Side-chain requirements for an antibody Fv against a SnoaL-like domain

The site on this SnoaL-like domain-containing protein from Alphaproteobacteria poses a mixed chemical problem. Its helices and loops place small nonpolar patches among charged and polar side chains, so a binder must cover the former while replacing the hydrogen bonds that the latter make with water. All structures and binding effects described here are computed, and none is measured.

Target sequence: MTGLDSWYAYMKSHDRTALWDLLHPDAVFESPVVHSPQRGRDITFKYLSSAEQVLGGPGFTYVGEWRSDNGAVLEFKNVIDGIEINGVDIISFDAEGRITHFKVMVRPLKAINMLHRLMAEQLAAAQS

Starting Fv: VH: QVQLQESGPGLVKPSQTLSLTCSFSGFKDFDADLDAGWIRQPSGKGLEWLAYIYNDDDTYYNPSLKSRLTISKDTSKNQVSLKITSVTAADTAVYFCARLIADILYYWGQGTLVTVSS VL: DIQMTQSTSSLSASVGDRVTITCRASQRINGAVAWYQQKPGKAVKLLIYYASTLQSGVPSRFSGSGSGTDYTLTISSLQQEDFATYFCQQSYTDYPTFGQGTKLEIK

Modelled complex:
Amino acid sequence: MTGLDSWYAYMKSHDRTALWDLLHPDAVFESPVVHSPQRGRDITFKYLSSAEQVLGGPGFTYVGEWRSDNGAVLEFKNVIDGIEINGVDIISFDAEGRITHFKVMVRPLKAINMLHRLMAEQLAAAQS
Amino acid sequence: QVQLQESGPGLVKPSQTLSLTCSFSGFKDFDADLDAGWIRQPSGKGLEWLAYIYNDDDTYYNPSLKSRLTISKDTSKNQVSLKITSVTAADTAVYFCARLIADILYYWGQGTLVTVSS
Amino acid sequence: DIQMTQSTSSLSASVGDRVTITCRASQRINGAVAWYQQKPGKAVKLLIYYASTLQSGVPSRFSGSGSGTDYTLTISSLQQEDFATYFCQQSYTDYPTFGQGTKLEIK
């Protein structure tokens, strides 16, 4: 799967230009901690970049993978501030391998609350 | 500089529709999409949440008032509006708009007084 | 509907005092509490969210704590500019509710 291979390459490189190129112009991001879906490439890029700042690091690891013809579900784990995080990235790709939809779900409740605080800080910093 | 500015009629007669507008400016990464809310405060009383509107146009209303409330936005003007139908003296209050960041009421306007009086 | 109760409507204190304002939720809200400062004629100012996270630009003398149903805002050494009304707010549901407010007055 070309789109999924590109996503994994981005996760290793942390190259923001690669992330931008991987996003479809109409990409949609769904946060585990923010009410609204984020519609459009610019705002999807902002949320994914912010999520990398929060979740990225040596503790992040993918522990499961389920594929379909046009997408994947990737289970991940991390520990941040002593709080264990377990979640899934549900990713859809178009025929050219661009991300059209990216949804994140997280457990447990402590992890959701911690992630919301950290994401709010990152997103507010981007506004100023 | 980030600014939120409420605009309203000042005085409204009972049974009329109250219309309020909030203008947003100074946000650096502002795209056309806004998450916003309206909160009011009757004189000498606490804060009462009225409505949220999210960037995907999903809306939430205070259940005790929802039949009378309409929130809307005009992204080309960076404005959010609130209408309250069939107003009474109980709707006399200072009305605040706010911008949500990650669903948090992060930025507030200074408020505008609306008086409902014959 | 989640009720937020600030049992003290008015509190008198002097500059330099340590002040604690309390807020109780009618059910567990898992730290989903924000605190706001209101002064007459001014925009409402966010101080704290998620019970204990200090908003950028808010002085470190402000702090928040609590869990379950019971939450507090503390001002460690009261300053002249801190005389205001303080509100708690639950953000646990999509239908937020505020406490009635605690007015902090000069003794």

Binder residues are marked HC (heavy chain) or LC (light chain), and unmarked residues belong to the target. Numbering is sequential along each chain. Each mutant is compared with the baseline, the best design so far.

1. Predicted binding after HC F27S/D58Y is greatly reduced. In the baseline, HC Phe27 grazes Gln127 and HC Asp58 hydrogen-bonds to His35. The mutant cannot be placed reliably on the target, so the cost could lie in removing one aromatic ring, in substituting another for a compact hydrogen-bond acceptor, or both.

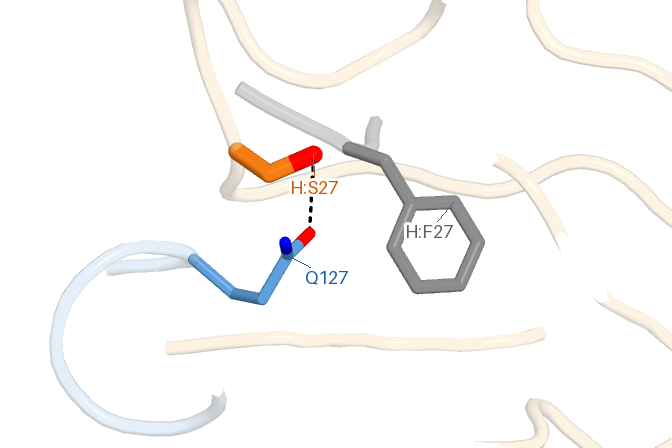
HC F27S beside Gln127, with the old side chain gray, the new one orange and the target blue. Dashes in these pictures mark polar contacts in a single prediction; only those that persist from model to model count as bonds in the text.

2. In the HC D29A/D56A mutant, the binder's modelled hold is weaker. HC Asp29 only brushes Lys46, Ala126 and Gln127, whereas HC Asp56 hydrogen-bonds to Ser36. Alanine's methyl group cannot supply that bond, a plausible cause, although no dependable structure confirms it.

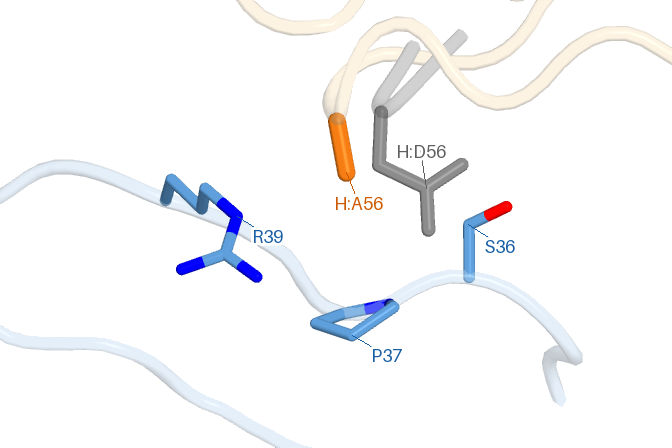
HC D56A near Ser36, Pro37 and Arg39.

3. The HC I104E/LC N30W change is predicted to hurt binding severely. HC Ile104 rests against His116, while LC Asn30 has no stable target contact. The mutant's placement is uncertain, but stripping water from a carboxylate at a packing position is probably costly.

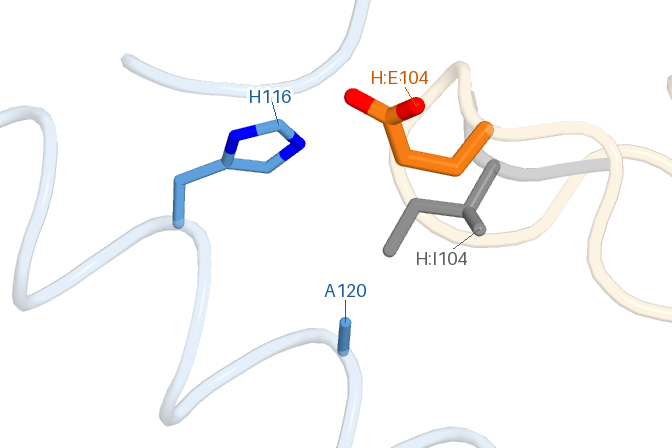
HC I104E with His116 and Ala120.

4. For HC A102S/Y107H, the interface is computed to bind far worse. HC Ala102 lies against Ala120 and hydrogen-bonds through its backbone to His116, while HC Tyr107 makes no lasting contact. A hydroxyl may suit this nonpolar spot poorly, though the new geometry is unresolved and either change could be responsible.

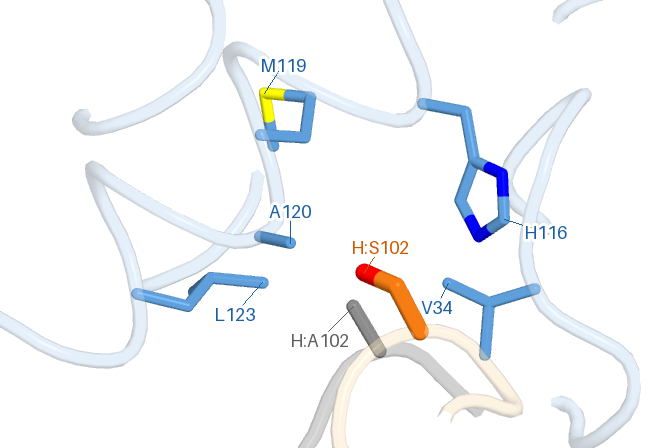
HC A102S among Val34, His116, Ala120 and Leu123.

5. Taken as a pair, HC D31E/I104P appears to disfavor predicted binding strongly. HC Asp31 has no regular partner on the target, which directs suspicion to HC Ile104. Proline could disturb both its packing against His116 and the CDR-H3 backbone, but no reliable complex emerges to show this.

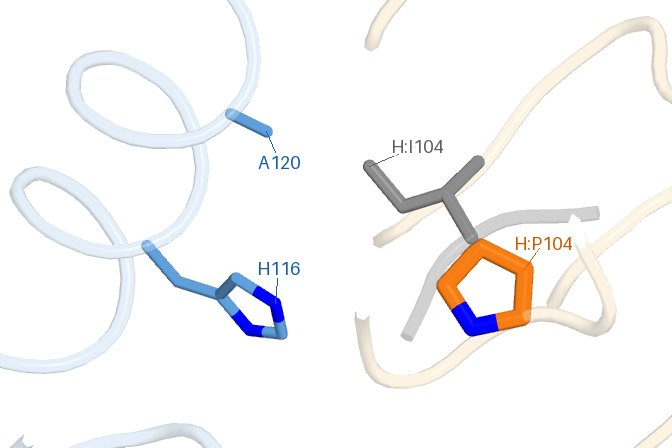
HC I104P beside His116 and Ala120.

6. Expected binding after HC D31I/Y107R falls sharply. Neither original residue touches the target consistently, and the mutant has no well-defined placement, so the contacts do not explain the loss.

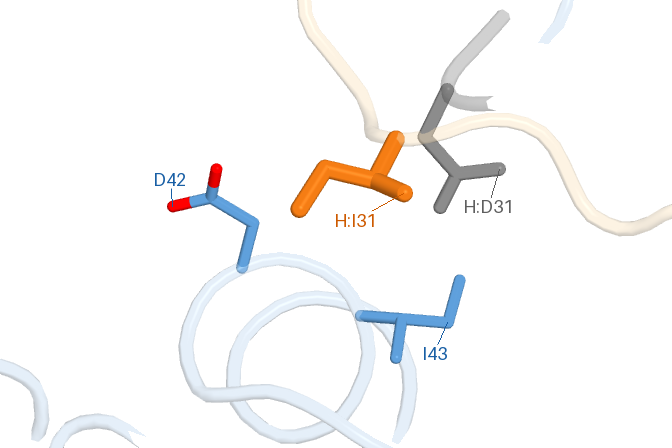
HC D31I near Asp42 and Ile43.

7. In the HC R99K/LC T53Y mutant, the predicted hold is stronger, and both changes enter the baseline. HC Lys99 gives up the arginine's faint contact with Gln127, while LC Tyr53 meets Arg117 as threonine does. Elsewhere, HC Lys28 gains a hydrogen bond to the Ser128 backbone, and LC Tyr50 settles against Asn113. A ring may offer arginine a broader surface, but neither change can be credited alone.

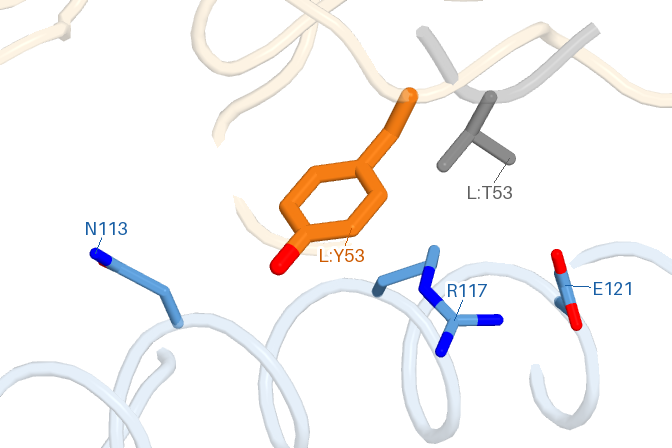
LC T53Y with Asn113, Arg117 and Glu121.

8. The HC Y54D/N55H change hurts modelled binding. In the baseline, HC Tyr54 leans on His35, and HC Asn55 hydrogen-bonds to Ser36 and Gln38. Replacing both ring and amide probably loosens the fit to this target loop, although the resulting contacts cannot be assigned.

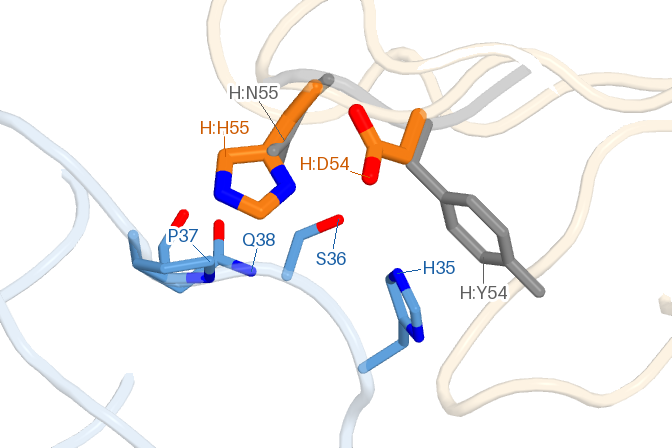
HC Y54D/N55H, laid onto the baseline's pose, with His35, Ser36, Pro37 and Gln38.

9. For HC D58T/A102Q, the interface is predicted to bind much worse. Threonine may fail to reproduce the bond from HC Asp58 to His35, and glutamine may crowd the spot where HC Ala102 meets His116 and Ala120. Without a trustworthy model of the complex, both remain inferences.

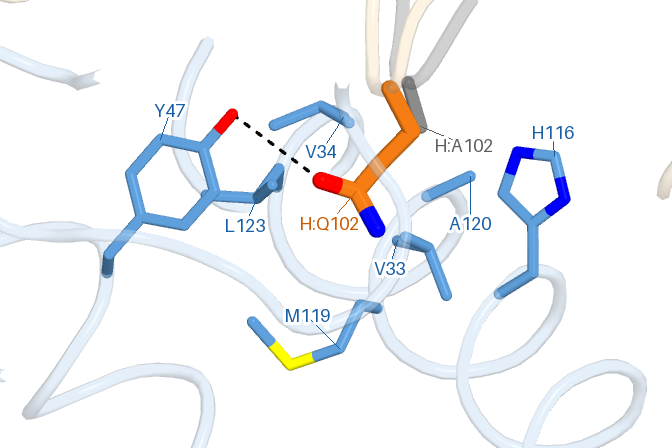
HC A102Q among Val33, Val34, His116, Ala120 and Leu123.

10. Taken together, HC A102V/LC Y53T appears to disfavor computed binding heavily, leaving no clear bound arrangement. Threonine at LC 53 already contacts Arg117 in the starting design, so valine is the likelier cause. Its branched side chain may be too wide beside Ala120, and the serine and glutamine mutants are also consistent with a size limit.

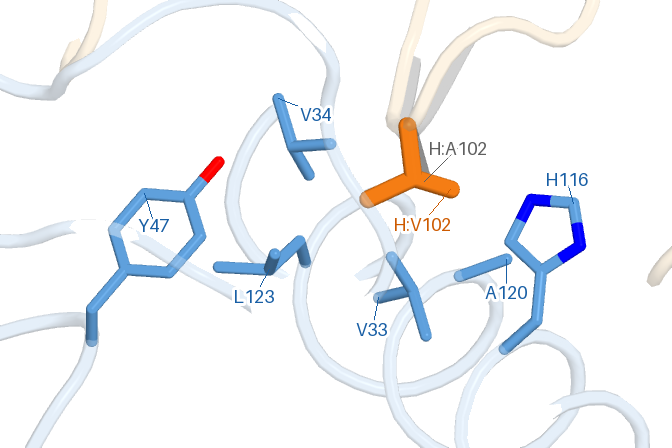
HC A102V with Val34, Tyr47, His116 and Ala120.

11. Predicted binding after HC F27W/A32I improves, and this mutant becomes the baseline. HC Trp27 presses against Gln127, which phenylalanine only grazes, and HC Ile32 reaches Asp42 as well as alanine's partner, Ile43. HC Asp29 and the HC Lys28 backbone gain hydrogen bonds to Gln127 as HC Asp33 loses one, and HC Asp29 also comes to rest on Lys46. Fuller packing by either larger side chain may explain the gain.

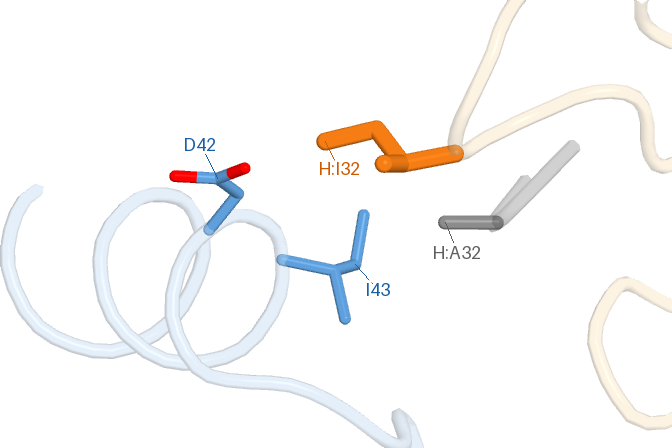
HC A32I beside Asp42 and Ile43.

12. In the HC D56I/D103Y mutant, the expected hold is far weaker. HC Asp56 hydrogen-bonds to Ser36, while HC Asp103 nestles against Val34 and His35 and bonds to the latter's backbone. The mutant finds no convincing orientation, perhaps because bulky replacements cannot reproduce these short polar links.

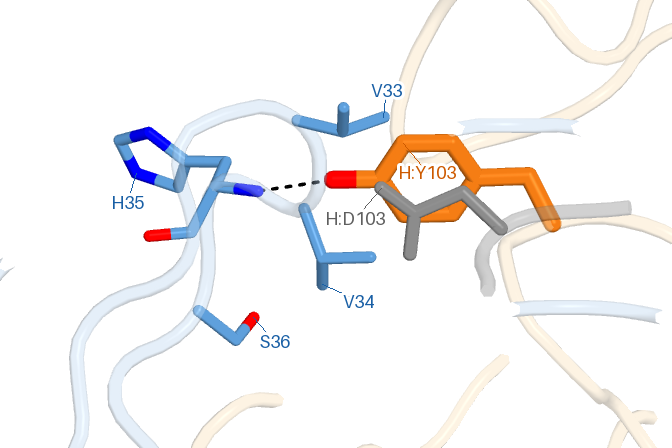
HC D103Y with Val33, Val34, His35 and Ser36.

13. The HC W27F/F30L change helps predicted binding and is carried forward. The restored HC Phe27 keeps the packing against Gln127, so that contact does not require tryptophan. HC Leu30 lightly touches Gln127, where its predecessor has no steady contact. The backbones of HC Lys28 and HC Asp33 gain hydrogen bonds to Gln127 and HC Val2 meets Ser128, while HC Asp29 loses its Lys46 packing and Gln127 bond. This suggests a resettling of CDR-H1 as a whole.

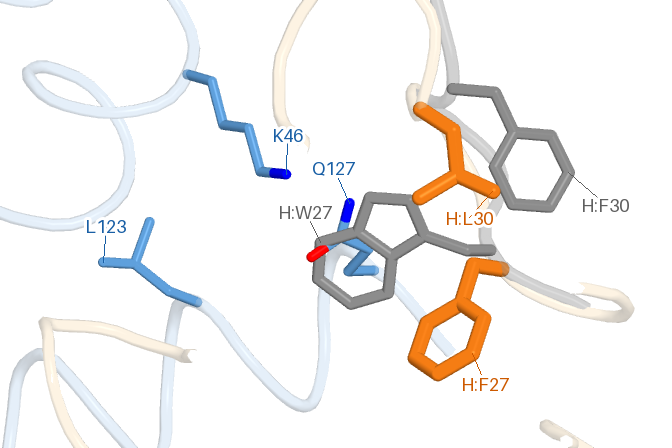
HC W27F/F30L near Lys46, Leu123 and Gln127.

14. For HC Y54F/LC Y53T, the modelled interface binds about as well as before, and the baseline stands. The HC 54 ring shifts its contact from His35 to Ser36, while LC Thr53 keeps Arg117 but loses Asn113. Unless the changes offset each other, neither tyrosine is essential, which cautions against attributing the gain in mutant 7 to LC Tyr53.

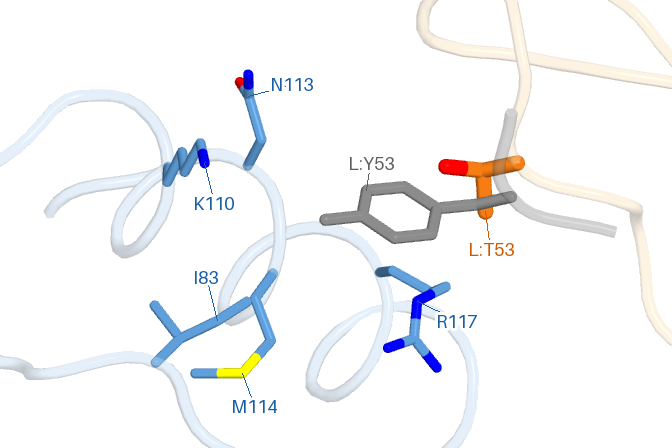
LC Y53T with Lys110, Asn113, Met114 and Arg117.

15. Taken jointly, HC K28I/D29Y appears to disfavor predicted binding and is not retained. HC Ile28 preserves the backbone bonds to Gln127 and lies against Ala126 and Gln127, but loses lysine's packing and hydrogen bond with Ser128. HC Tyr29, like the aspartate, only skims the target, so the lost Ser128 contacts are the more likely cause.

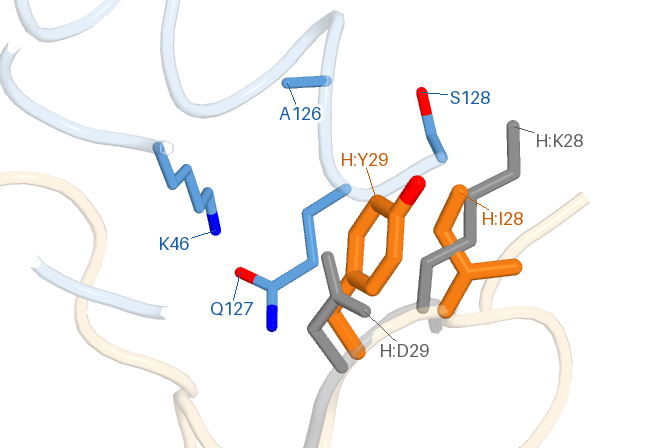
HC K28I/D29Y with Lys46, Ala126, Gln127 and Ser128.

The best design in the series is mutant 13, which differs from the start by HC F30L/A32I/R99K and LC T53Y. It is predicted to bind far better than the starting Fv, and its interface is modelled with confidence.

Final Fv: VH: QVQLQESGPGLVKPSQTLSLTCSFSGFKDLDIDLDAGWIRQPSGKGLEWLAYIYNDDDTYYNPSLKSRLTISKDTSKNQVSLKITSVTAADTAVYFCAKLIADILYYWGQGTLVTVSS VL: DIQMTQSTSSLSASVGDRVTITCRASQRINGAVAWYQQKPGKAVKLLIYYASYLQSGVPSRFSGSGSGTDYTLTISSLQQEDFATYFCQQSYTDYPTFGQGTKLEIK

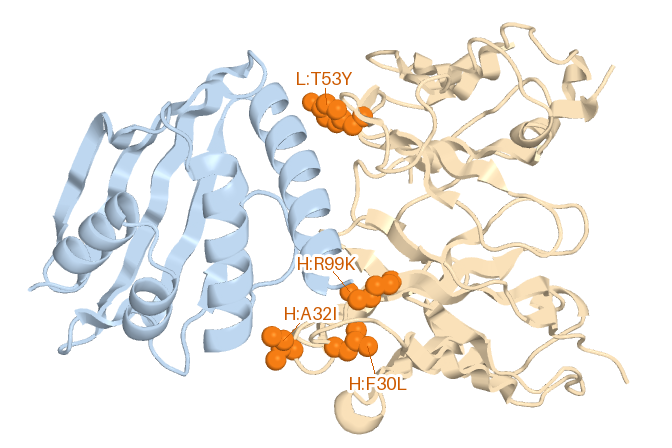
The final complex, with the target pale blue, the binder pale orange and side chains that differ from the start as orange spheres.

The predictions favor a closely fitted CDR-H3. This means a small alanine at HC 102 against His116 and Ala120, a short carboxylate at HC 103 for the His35 backbone, and nonpolar packing from HC Ile101, HC Ile104 and HC Tyr106 along the helix from His116 to Ala124. The loop from His35 to Gln38 is best met by rings at HC 54 and HC 60 alongside compact polar residues such as HC Asn55. LC Tyr49 and LC Tyr50 cover Arg117, Asn113 and His116, and LC 53 seems to accept tyrosine or threonine.

At the target's C-terminus, the favored arrangement surrounds Gln127 with a ring at HC 27 and hydrogen bonds from HC Lys99 and the CDR-H1 backbone, while HC Lys28 holds Ser128. Nearby, HC Ile32 covers Asp42 and Ile43, and HC Asp33 forms a salt bridge with Lys46.

The predictions argue against enlarging HC Ala102, placing glutamate or proline at HC 104, and giving up HC Lys28 or the aspartates at HC 56, HC 58 and HC 103. Changes at HC Asp31 and HC Tyr107 also warrant caution despite their lack of steady contacts. Because every mutant carries paired changes, each of these single-position preferences remains an inference.